Client: My target is the copper chaperone CopZ from Eubacteriales: MVEAKNSVSMSTRVGGLSDEGGKKEIEHNLMQVDGVQDVQVSLDEKKVTVNFDQTVISNDYILRTLNSLGYSPYIEY

My starting antibody Fv, numbered sequentially along each chain, is: VH: QVQLQESGPGLVKPSETLSLTCTVSGFSLADYQKHWVRQAPGKGLEWLGVIFGLVTEIYNTPFTSRLTISVDTSKNQFSLKLSSVTAADTAVYYCARGVKNALDHWGQGTLVTVSS VL: EIVLTQSPDFQSVTPKEKVTITCRASQSVDSKLHWYQQKPDQSPKLLIKHATTLHSGIPSRFSGSGSGTDFTLTINSLEAEDAATYYCQQGKLYPLTFGQGTKLEIK

Predicted complex (target, then binder):
């Protein structure tokens, strides 16, 4: 069987991200979520990029998790 | 009446950035998925990426380093930028509106030729 | 990545006949399979969404069936204007993917 790589990369800008503390909080909490494979946070861009196994977890769940931590991906319209 | 219309230069030099704009009417950009799809001459359809709402993006794997999709609600537009283009990027580019990953309205398409 | 394989690649058909086009997915996409029509020099148009739901404004001669890995688009009583290339597309997993297309021509 060809390796079924179900990984996808999603990027989102978030509100509430202002310092290294917030960056580390996002990285730590998202890396604990089953299905999340990698997390990159850019303070300059206020952006979170998540690589995840989409057969284990949905992009919507990741967005809800960010929102619940106080880093809402819904603030900019 | 939902409408989407692509615009941008039809000719781009290799190594430069392809930049396209989709102007929309009849719906709110914040409420729908916004997709880009392309079709090389005589070939099938290739999905490039999506932006959800205003700030959340997923791109097709080979494009993650070169593709940016963004939204400008004040102009009712969303845009595609594809950097470092080659002849392989020559295609008709379509913008499309999505609901639950079904693409229910499409622009008319615009041909972009990458020529050295 | 989910590969969608359509059959046939090409079909020449007589008006008023029933036409079936199949789409097979390399893994289950549940019912997240959509069908598009593309006429020459035009953009694709959504026909069927979520395997079986006729999109608004599409003639009732078009229907879709299937779930999981095997899907069918049916045109009951083909009309001359139905000459086009037809694509299936899955929406279950990213990247979204299309079948290679099925070209229908009128005899």
């Amino acid at each position: 069987m060809v390796e079924a790589k179900n990984s996808v990369s999603m990027s989102t800008r978030v509100g509430g991200l202002s310092d290294e503390g917030g960056k580390k909080e996002i990285e730590h909490n998202l890396m604990q979520v089953d299905g999340v494979q990698d997390v990159q946070v850019s303070l300059d861009e206020k952006k979170v990029t998540v690589n995840f196994d989409q057969t284990v977890i949905s992009n919507d769940y990741i967005l809800r998790t960010l929102n619940s931590l106080g880093y809402s991906p819904y603030i900019e319209y | 009446q939902v409408q989407l219309q692509e615009s941008g230069p039809g000719l781009v030099k290799p190594s430069e950035t392809l930049s396209l704009t989709c102007t929309v009417s009849g719906f709110s950009l914040a409420d729908y998925q916004k997709h880009w799809v392309r079709q090389a001459p005589g070939k099938g359809l290739e999905w490039l990426g999506v932006i959800f709402g205003l700030v959340t993006e997923i791109y097709n794997t080979p494009f993650t380093s070169r593709l940016t999709i963004s939204v400008d609600t004040s102009k009712n537009q969303f845009s595609l930028k594809l950097s470092s283009v080659t002849a392989a990027d020559t295609a008709v580019y379509y913008c499309a509106r999505g609901v639950k990953n079904a693409l229910d309205h499409w622009g008319q398409g615009t041909l972009v030729t990458v020529s050295s | 990545e989910i590969v969608l394989t359509q059959s046939p690649d090409f079909q020449s058909v007589t008006p008023k006949e029933k036409v079936t086009i199949t789409c097979r997915a390399s893994q289950s996409v549940d019912s997240k399979l959509h069908w598009y029509q593309q006429k020459p020099d035009q953009s694709p148009k959504l026909l069927i969404k979520h395997a079986t739901t006729l999109h608004s404004g599409i003639p009732s001669r078009f229907s879709g069936s299937g779930s999981g890995t095997d899907f069918t688009l049916t045109i009951n009583s083909l009309e001359a204007e139905d000459a086009a290339t037809y694509y299936c597309q899955q929406g279950k997993l990213y990247p979204l993917t299309f079948g290679q297309g099925t070209k229908l021509e009128i005899k």

Consultant: The structures and binding effects here are a prediction model's best guesses, not measurements.

Client: The first trial is heavy L54I with heavy Y59Q. L54 rests against target E76, while Y59 has no stable contact. Does this variant bind better or worse than the start?

Consultant: Far worse; predicted binding drops, so we keep the start. The variant has no reliable docking position, which leaves the cause, and the swap responsible, unclear.

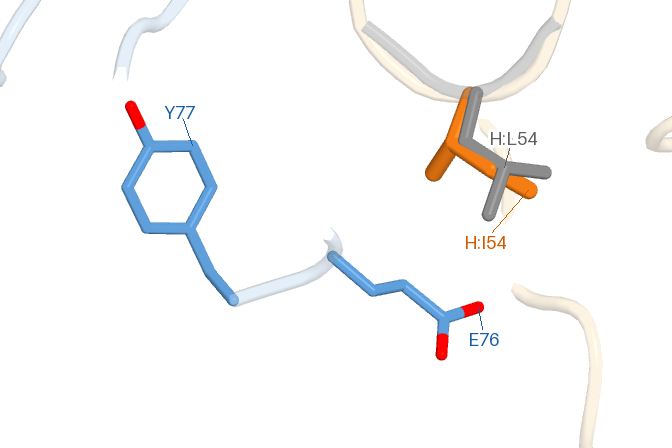
Heavy L54I near target E76 and Y77, with the old side chain gray, the new one orange and target residues blue. Each close-up shows one of several predicted models, with close polar atoms joined by dashes; the text counts only contacts that most of the models share.

Client: What happens with heavy V55E and I58L? V55 lies against target R13, their backbones hydrogen-bonded, and I58 touches target M10.

Consultant: Predicted binding gets much weaker, and the start stays. No convincing complex emerges. A new charge or altered branching might disturb those contacts, but I can't separate the two.

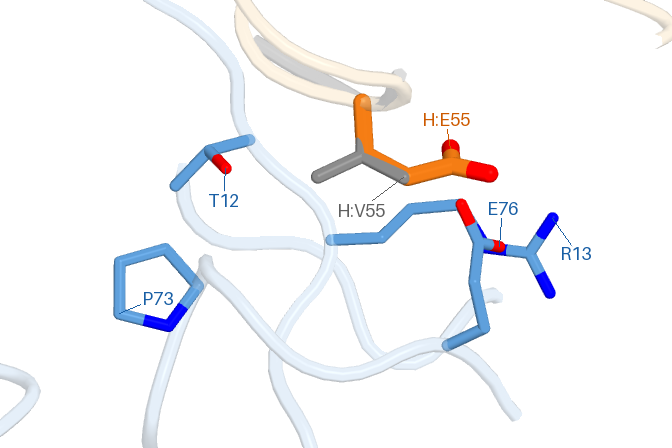
Heavy V55E with target T12, R13, P73 and E76.

Client: Evaluate heavy L54Y with Y59R. Again, the leucine touches target E76 and the old tyrosine has no regular partner.

Consultant: It probably outperforms the start, becoming the best design so far. Heavy Y54 spreads across target Y74, I75 and E76, and heavy R59 hydrogen-bonds to target S11. Heavy T73, in the framework, also now touches and hydrogen-bonds to target E76. The broad ring and arginine's long polar reach could both help.

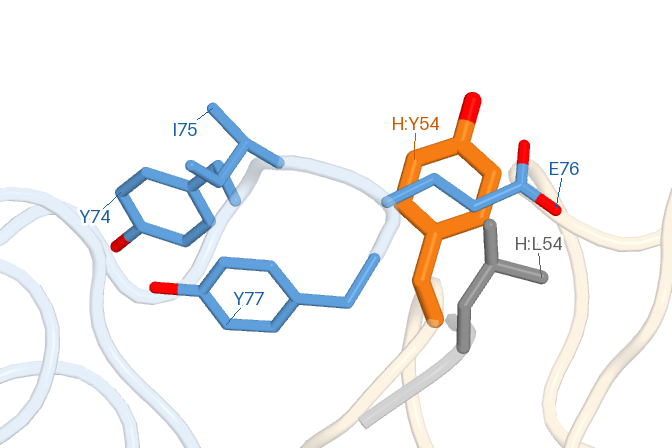
Heavy L54Y with target Y74, I75, E76 and Y77.

Client: Is adding heavy K100D and light L93Y a gain or a loss? K100 makes no lasting contact, and L93 sits against target Q54.

Consultant: Seemingly a gain in the prediction, so both carry forward. Light Y93 covers target Q54 and T55, and heavy I58 picks up target V8. Heavy D100 still has no stable partner. The larger ring is a tempting explanation, but this pair alone can't assign credit.

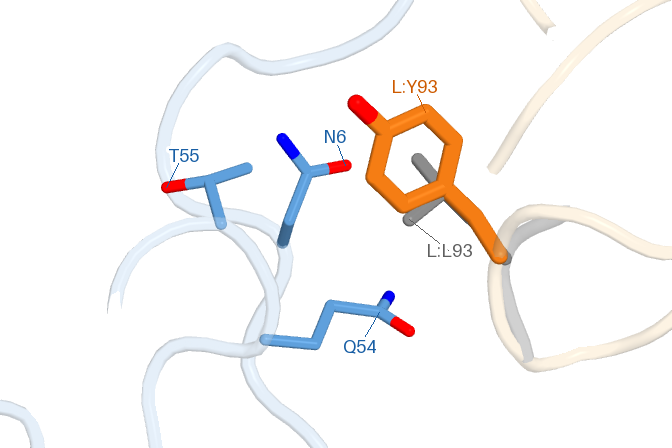
Light L93Y with target N6, Q54 and T55.

Client: I'm considering ordering heavy T56R with E57D. T56 nestles among target M10, T12 and L63 and hydrogen-bonds to T12, while E57 pairs backbones with target S11. Better or worse than the best design so far?

Consultant: Much worse; modelled binding drops, and neither swap stays. The antibody docks differently, with heavy R56 against target Q37 and heavy D57 lacking a consistent contact. Arginine may be too long and charged for the threonine's niche, though the aspartate could contribute.

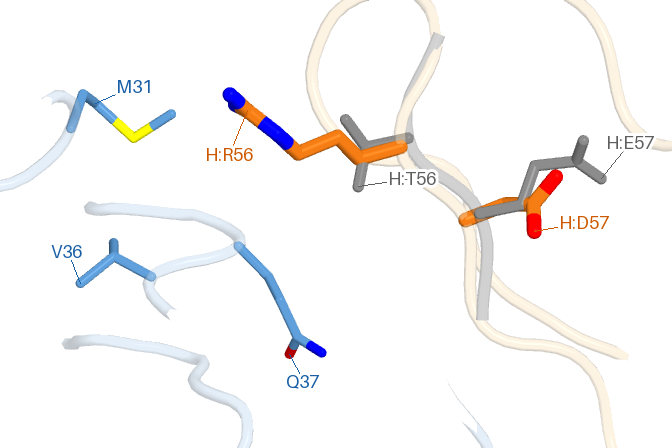
Heavy T56R and E57D with target M31, V36 and Q37, the earlier binder overlaid on the variant's pose.

Client: What if we go with heavy E57T and light Y93T? E57 has that backbone bond to target S11, and Y93 covers target Q54 and T55.

Consultant: Binding is expected to weaken, so we pass. Heavy T57 keeps the backbone bond and heavy V55 gains target I75, but light T93 reaches only target Q54. Either threonine could be responsible; these small contact changes don't settle it.

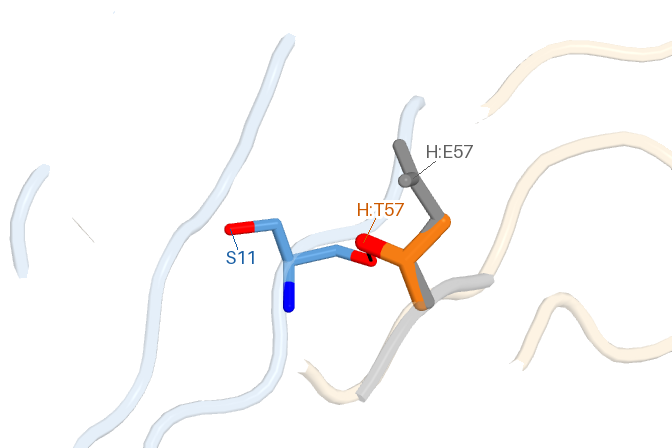
Heavy E57T beside target S11.

Client: Evaluate heavy Y54L with T56V. Y54 currently lies on target I75 and E76. T56 touches target M10, T12 and L63, with its hydrogen bond to T12.

Consultant: It probably underperforms the best design so far by a wide margin. Heavy V56 keeps the same neighbors but loses the hydrogen bond. Heavy L54 touches only target E76, and heavy T73 loses its bond to that residue. Valine resembles threonine in shape but lacks the hydroxyl, so that group may matter, as may the missing ring.

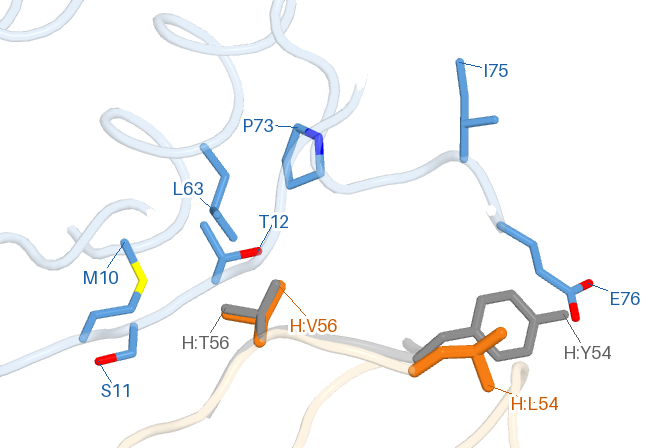
Heavy T56V and Y54L with target M10, S11, T12, L63, P73, I75 and E76.

Client: Gain or loss for heavy F52Y with light Y94R? F52 grazes target N59. Y94 leans on target V8 and has a backbone hydrogen bond with target Q54.

Consultant: Seemingly a large loss, so neither is kept. The model can't place this variant with confidence. Arginine may be a poor substitute for a ring beside nonpolar target V8, but the added hydroxyl at heavy 52 is also a suspect.

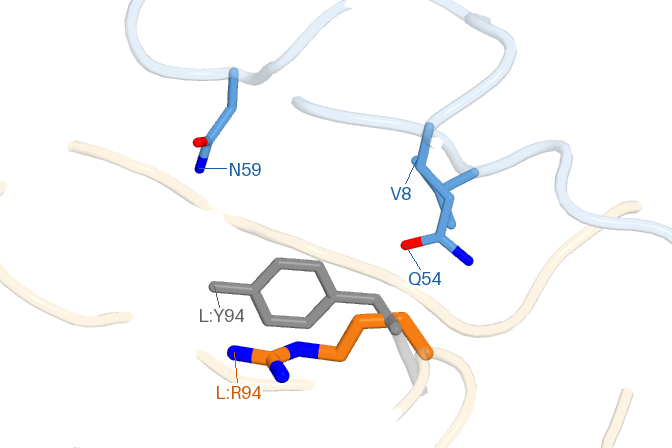
Light Y94R with target V8, Q54 and N59.

Client: The next trial is heavy Q33E alone. Q33 has no persistent contact with the target. Does it bind better or worse?

Consultant: Better; predicted binding improves, making this the best design so far. Heavy E33 has no persistent contact either. The swap adds a negative charge with little change in shape and earns the credit, but the contacts don't explain why.

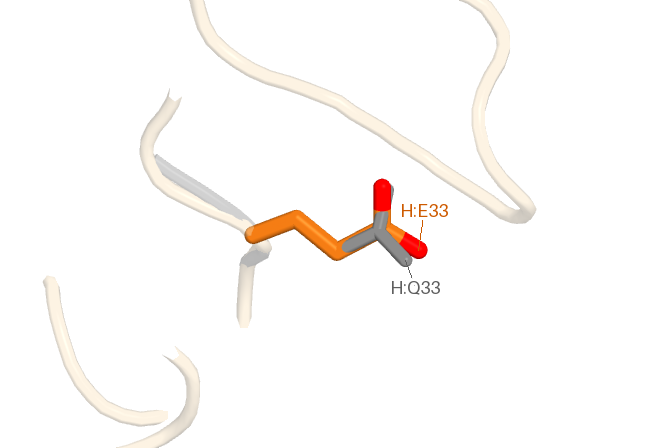
Heavy Q33E, with no target residue near enough to draw.

Client: What happens with heavy V55E and I58H? V55 rests on target R13, and I58 now touches target V8, M10 and N59.

Consultant: Computed binding gets far weaker, so we keep neither. There is no dependable pose to inspect. Polar histidine may suit the greasy target V8 and M10 poorly, and glutamate may be unwelcome in the valine's place.

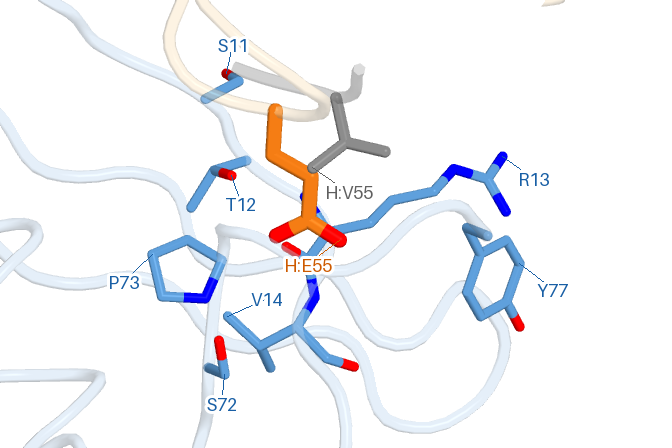
Heavy V55E overlaid on the earlier design's pose, with target S11, T12, R13, V14, S72, P73 and Y77.

Client: Then evaluate heavy V55E with E57Q. The valine contacts target R13, and E57 shares a backbone bond with target S11.

Consultant: It probably falls far short of the best design so far. Yet heavy E55 touches target R13 and Y77 and forms a salt bridge with R13, while heavy Q57 keeps the backbone bond. The contacts don't account for the loss. Perhaps the bridge can't repay the cost of stripping water from glutamate. That fits every V55E trial, although each includes a second swap.

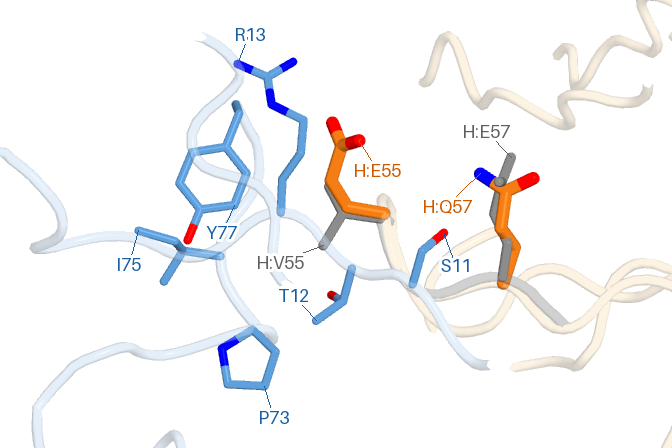
Heavy V55E and E57Q with target S11, T12, R13, P73, I75 and Y77.

Client: Is heavy Y54G with light K92Y a gain or a loss? Y54 covers target I75 and E76, and K92 has no regular partner.

Consultant: Seemingly a loss in the prediction, so both are dropped. Heavy G54 only brushes target Y77, and light Y92 finds no stable contact. Heavy V55 gains target I75 and Y77, but heavy T73 lets go of target E76 entirely. Removing the ring plausibly costs both its own packing and that framework contact.

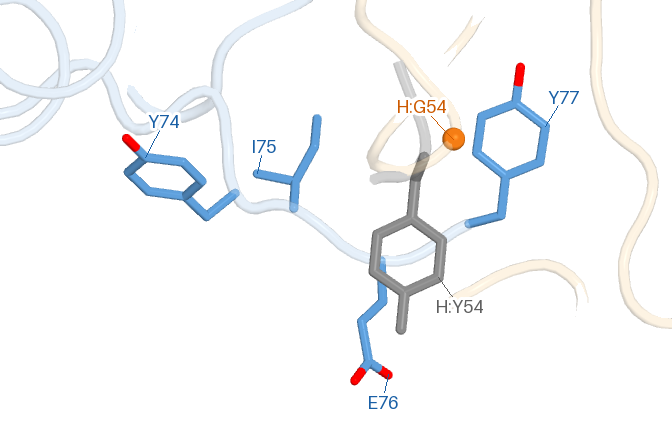
Heavy Y54G with target Y74, I75, E76 and Y77.

Client: Would heavy T56Q with I58Q bind better or worse? T56 sits among target M10, T12 and L63, and I58 meets target V8, M10 and N59.

Consultant: Far worse; expected binding drops, and the best design so far stands. No trustworthy arrangement appears. Both positions flank target M10, so longer, polar amides probably fit this largely nonpolar patch badly.

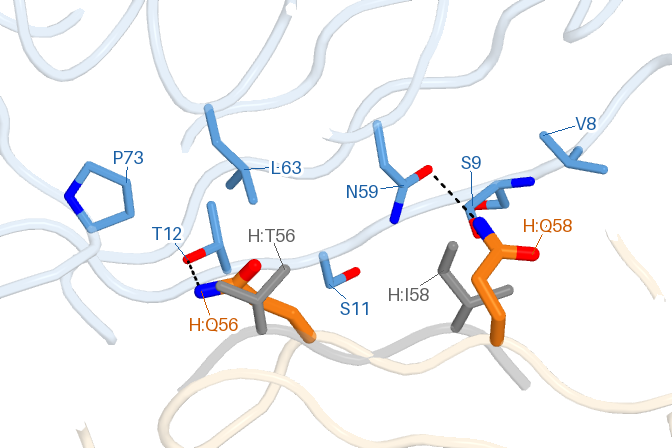
Heavy T56Q and I58Q with target V8, S9, S11, T12, N59, L63 and P73.

Client: What happens if we choose heavy Y54P and light Y93Q? The first tyrosine touches target I75 and E76, the second target Q54 and T55.

Consultant: Modelled binding gets much weaker, so both tyrosines stay. Heavy P54 meets target Y74 and E76 but misses I75, and light Q93 retains only target Q54. Proline lacks the aromatic surface and constrains the backbone, which may distort this loop, though its effect isn't isolated.

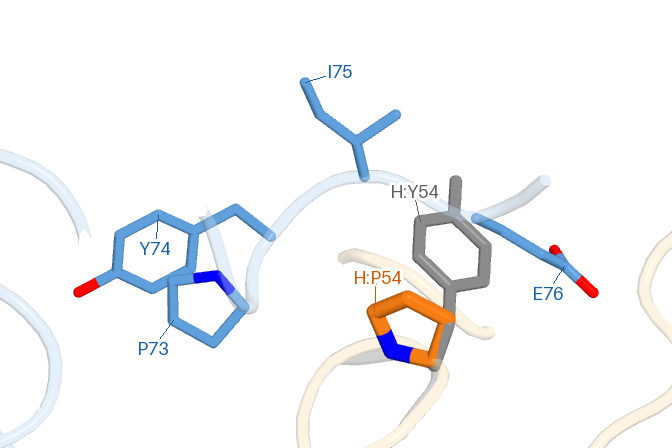
Heavy Y54P with target P73, Y74, I75 and E76.

Client: Evaluate heavy V55I by itself. The valine lies against target R13.

Consultant: It probably underperforms the best design so far, and badly. Heavy I55 reaches target P73, I75 and Y77 as well as R13, while heavy Y54 loses target I75. The extra carbon seems to crowd out the neighboring ring, so touching more of the target needn't mean fitting it better.

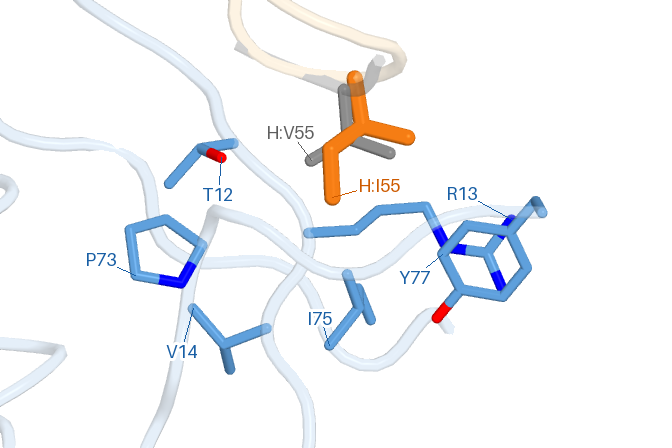
Heavy V55I with target T12, R13, V14, P73, I75 and Y77.

Client: In your view, is heavy Y54T with I58L a gain or a loss? Y54 rests on target I75 and E76, and I58 on target V8, M10 and N59.

Consultant: Seemingly a large loss, and neither carries forward. In the model, heavy T54 hydrogen-bonds to the backbone of target I75, which heavy V55 now touches too. However, heavy T73 loses its hold on target E76, and heavy L58 keeps target V8 and M10 but misses N59. The new bond apparently can't make up for what is lost.

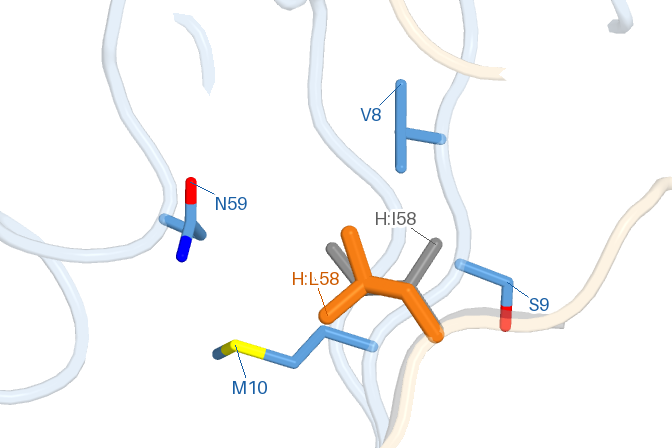
Heavy I58L with target V8, S9, M10 and N59.

Client: I'm deciding whether to order light Y93L, which restores the leucine. Y93 touches target Q54 and T55. Better or worse?

Consultant: Neither; predicted binding is about the same, so the tyrosine stays. Light L93 touches only target Q54, and heavy I58 loses target V8, so the lost contacts appear to matter little. This suggests heavy K100D may have driven the earlier paired gain, although no contact explains how.

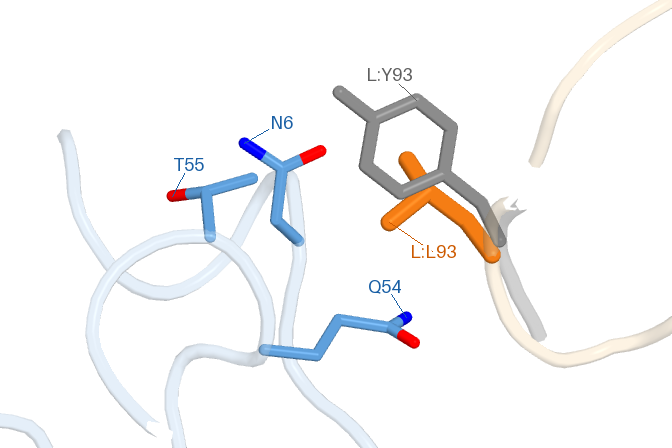
Light Y93L with target N6, Q54 and T55.

Client: Which design comes out best overall?

Consultant: The one carrying heavy Q33E, L54Y, Y59R and K100D, plus light L93Y. It is predicted to bind far better than the start, with a confidently modelled interface: VH: QVQLQESGPGLVKPSETLSLTCTVSGFSLADYEKHWVRQAPGKGLEWLGVIFGYVTEIRNTPFTSRLTISVDTSKNQFSLKLSSVTAADTAVYYCARGVDNALDHWGQGTLVTVSS VL: EIVLTQSPDFQSVTPKEKVTITCRASQSVDSKLHWYQQKPDQSPKLLIKHATTLHSGIPSRFSGSGSGTDFTLTINSLEAEDAATYYCQQGKYYPLTFGQGTKLEIK

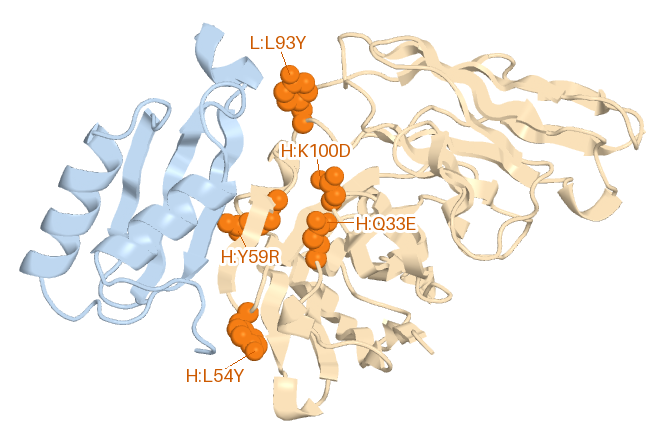
The whole final complex, with the target pale blue, the binder pale orange and side chains that differ from the start as orange spheres.

Client: So what does this target want from a binder?

Consultant: The predictions favor an interface carried by the heavy chain's second binding loop, CDR-H2. They prefer tyrosine at heavy 54 over target I75 and E76, compact valine at heavy 55 against target R13, and threonine at heavy 56, fitting beside target M10 and L63 while hydrogen-bonding to T12. Heavy E57 pairs its backbone with target S11, heavy R59 hydrogen-bonds to the same serine, and heavy I58 offers a nonpolar surface to target V8 and M10.

Around that loop, the favored design keeps heavy T73 on target E76 and the ring of light Y94 on target V8. Light 93 accepts tyrosine or leucine. Glutamate at heavy 33 helps, and aspartate at heavy 100 may too, both without stable contacts.

The predictions argue against extra bulk at heavy 55. With less certainty, because those swaps come in pairs, they also disfavor glutamate there, long polar side chains at heavy 56, polar or differently branched ones at heavy 58, and giving up the ring at heavy 54 or light 94.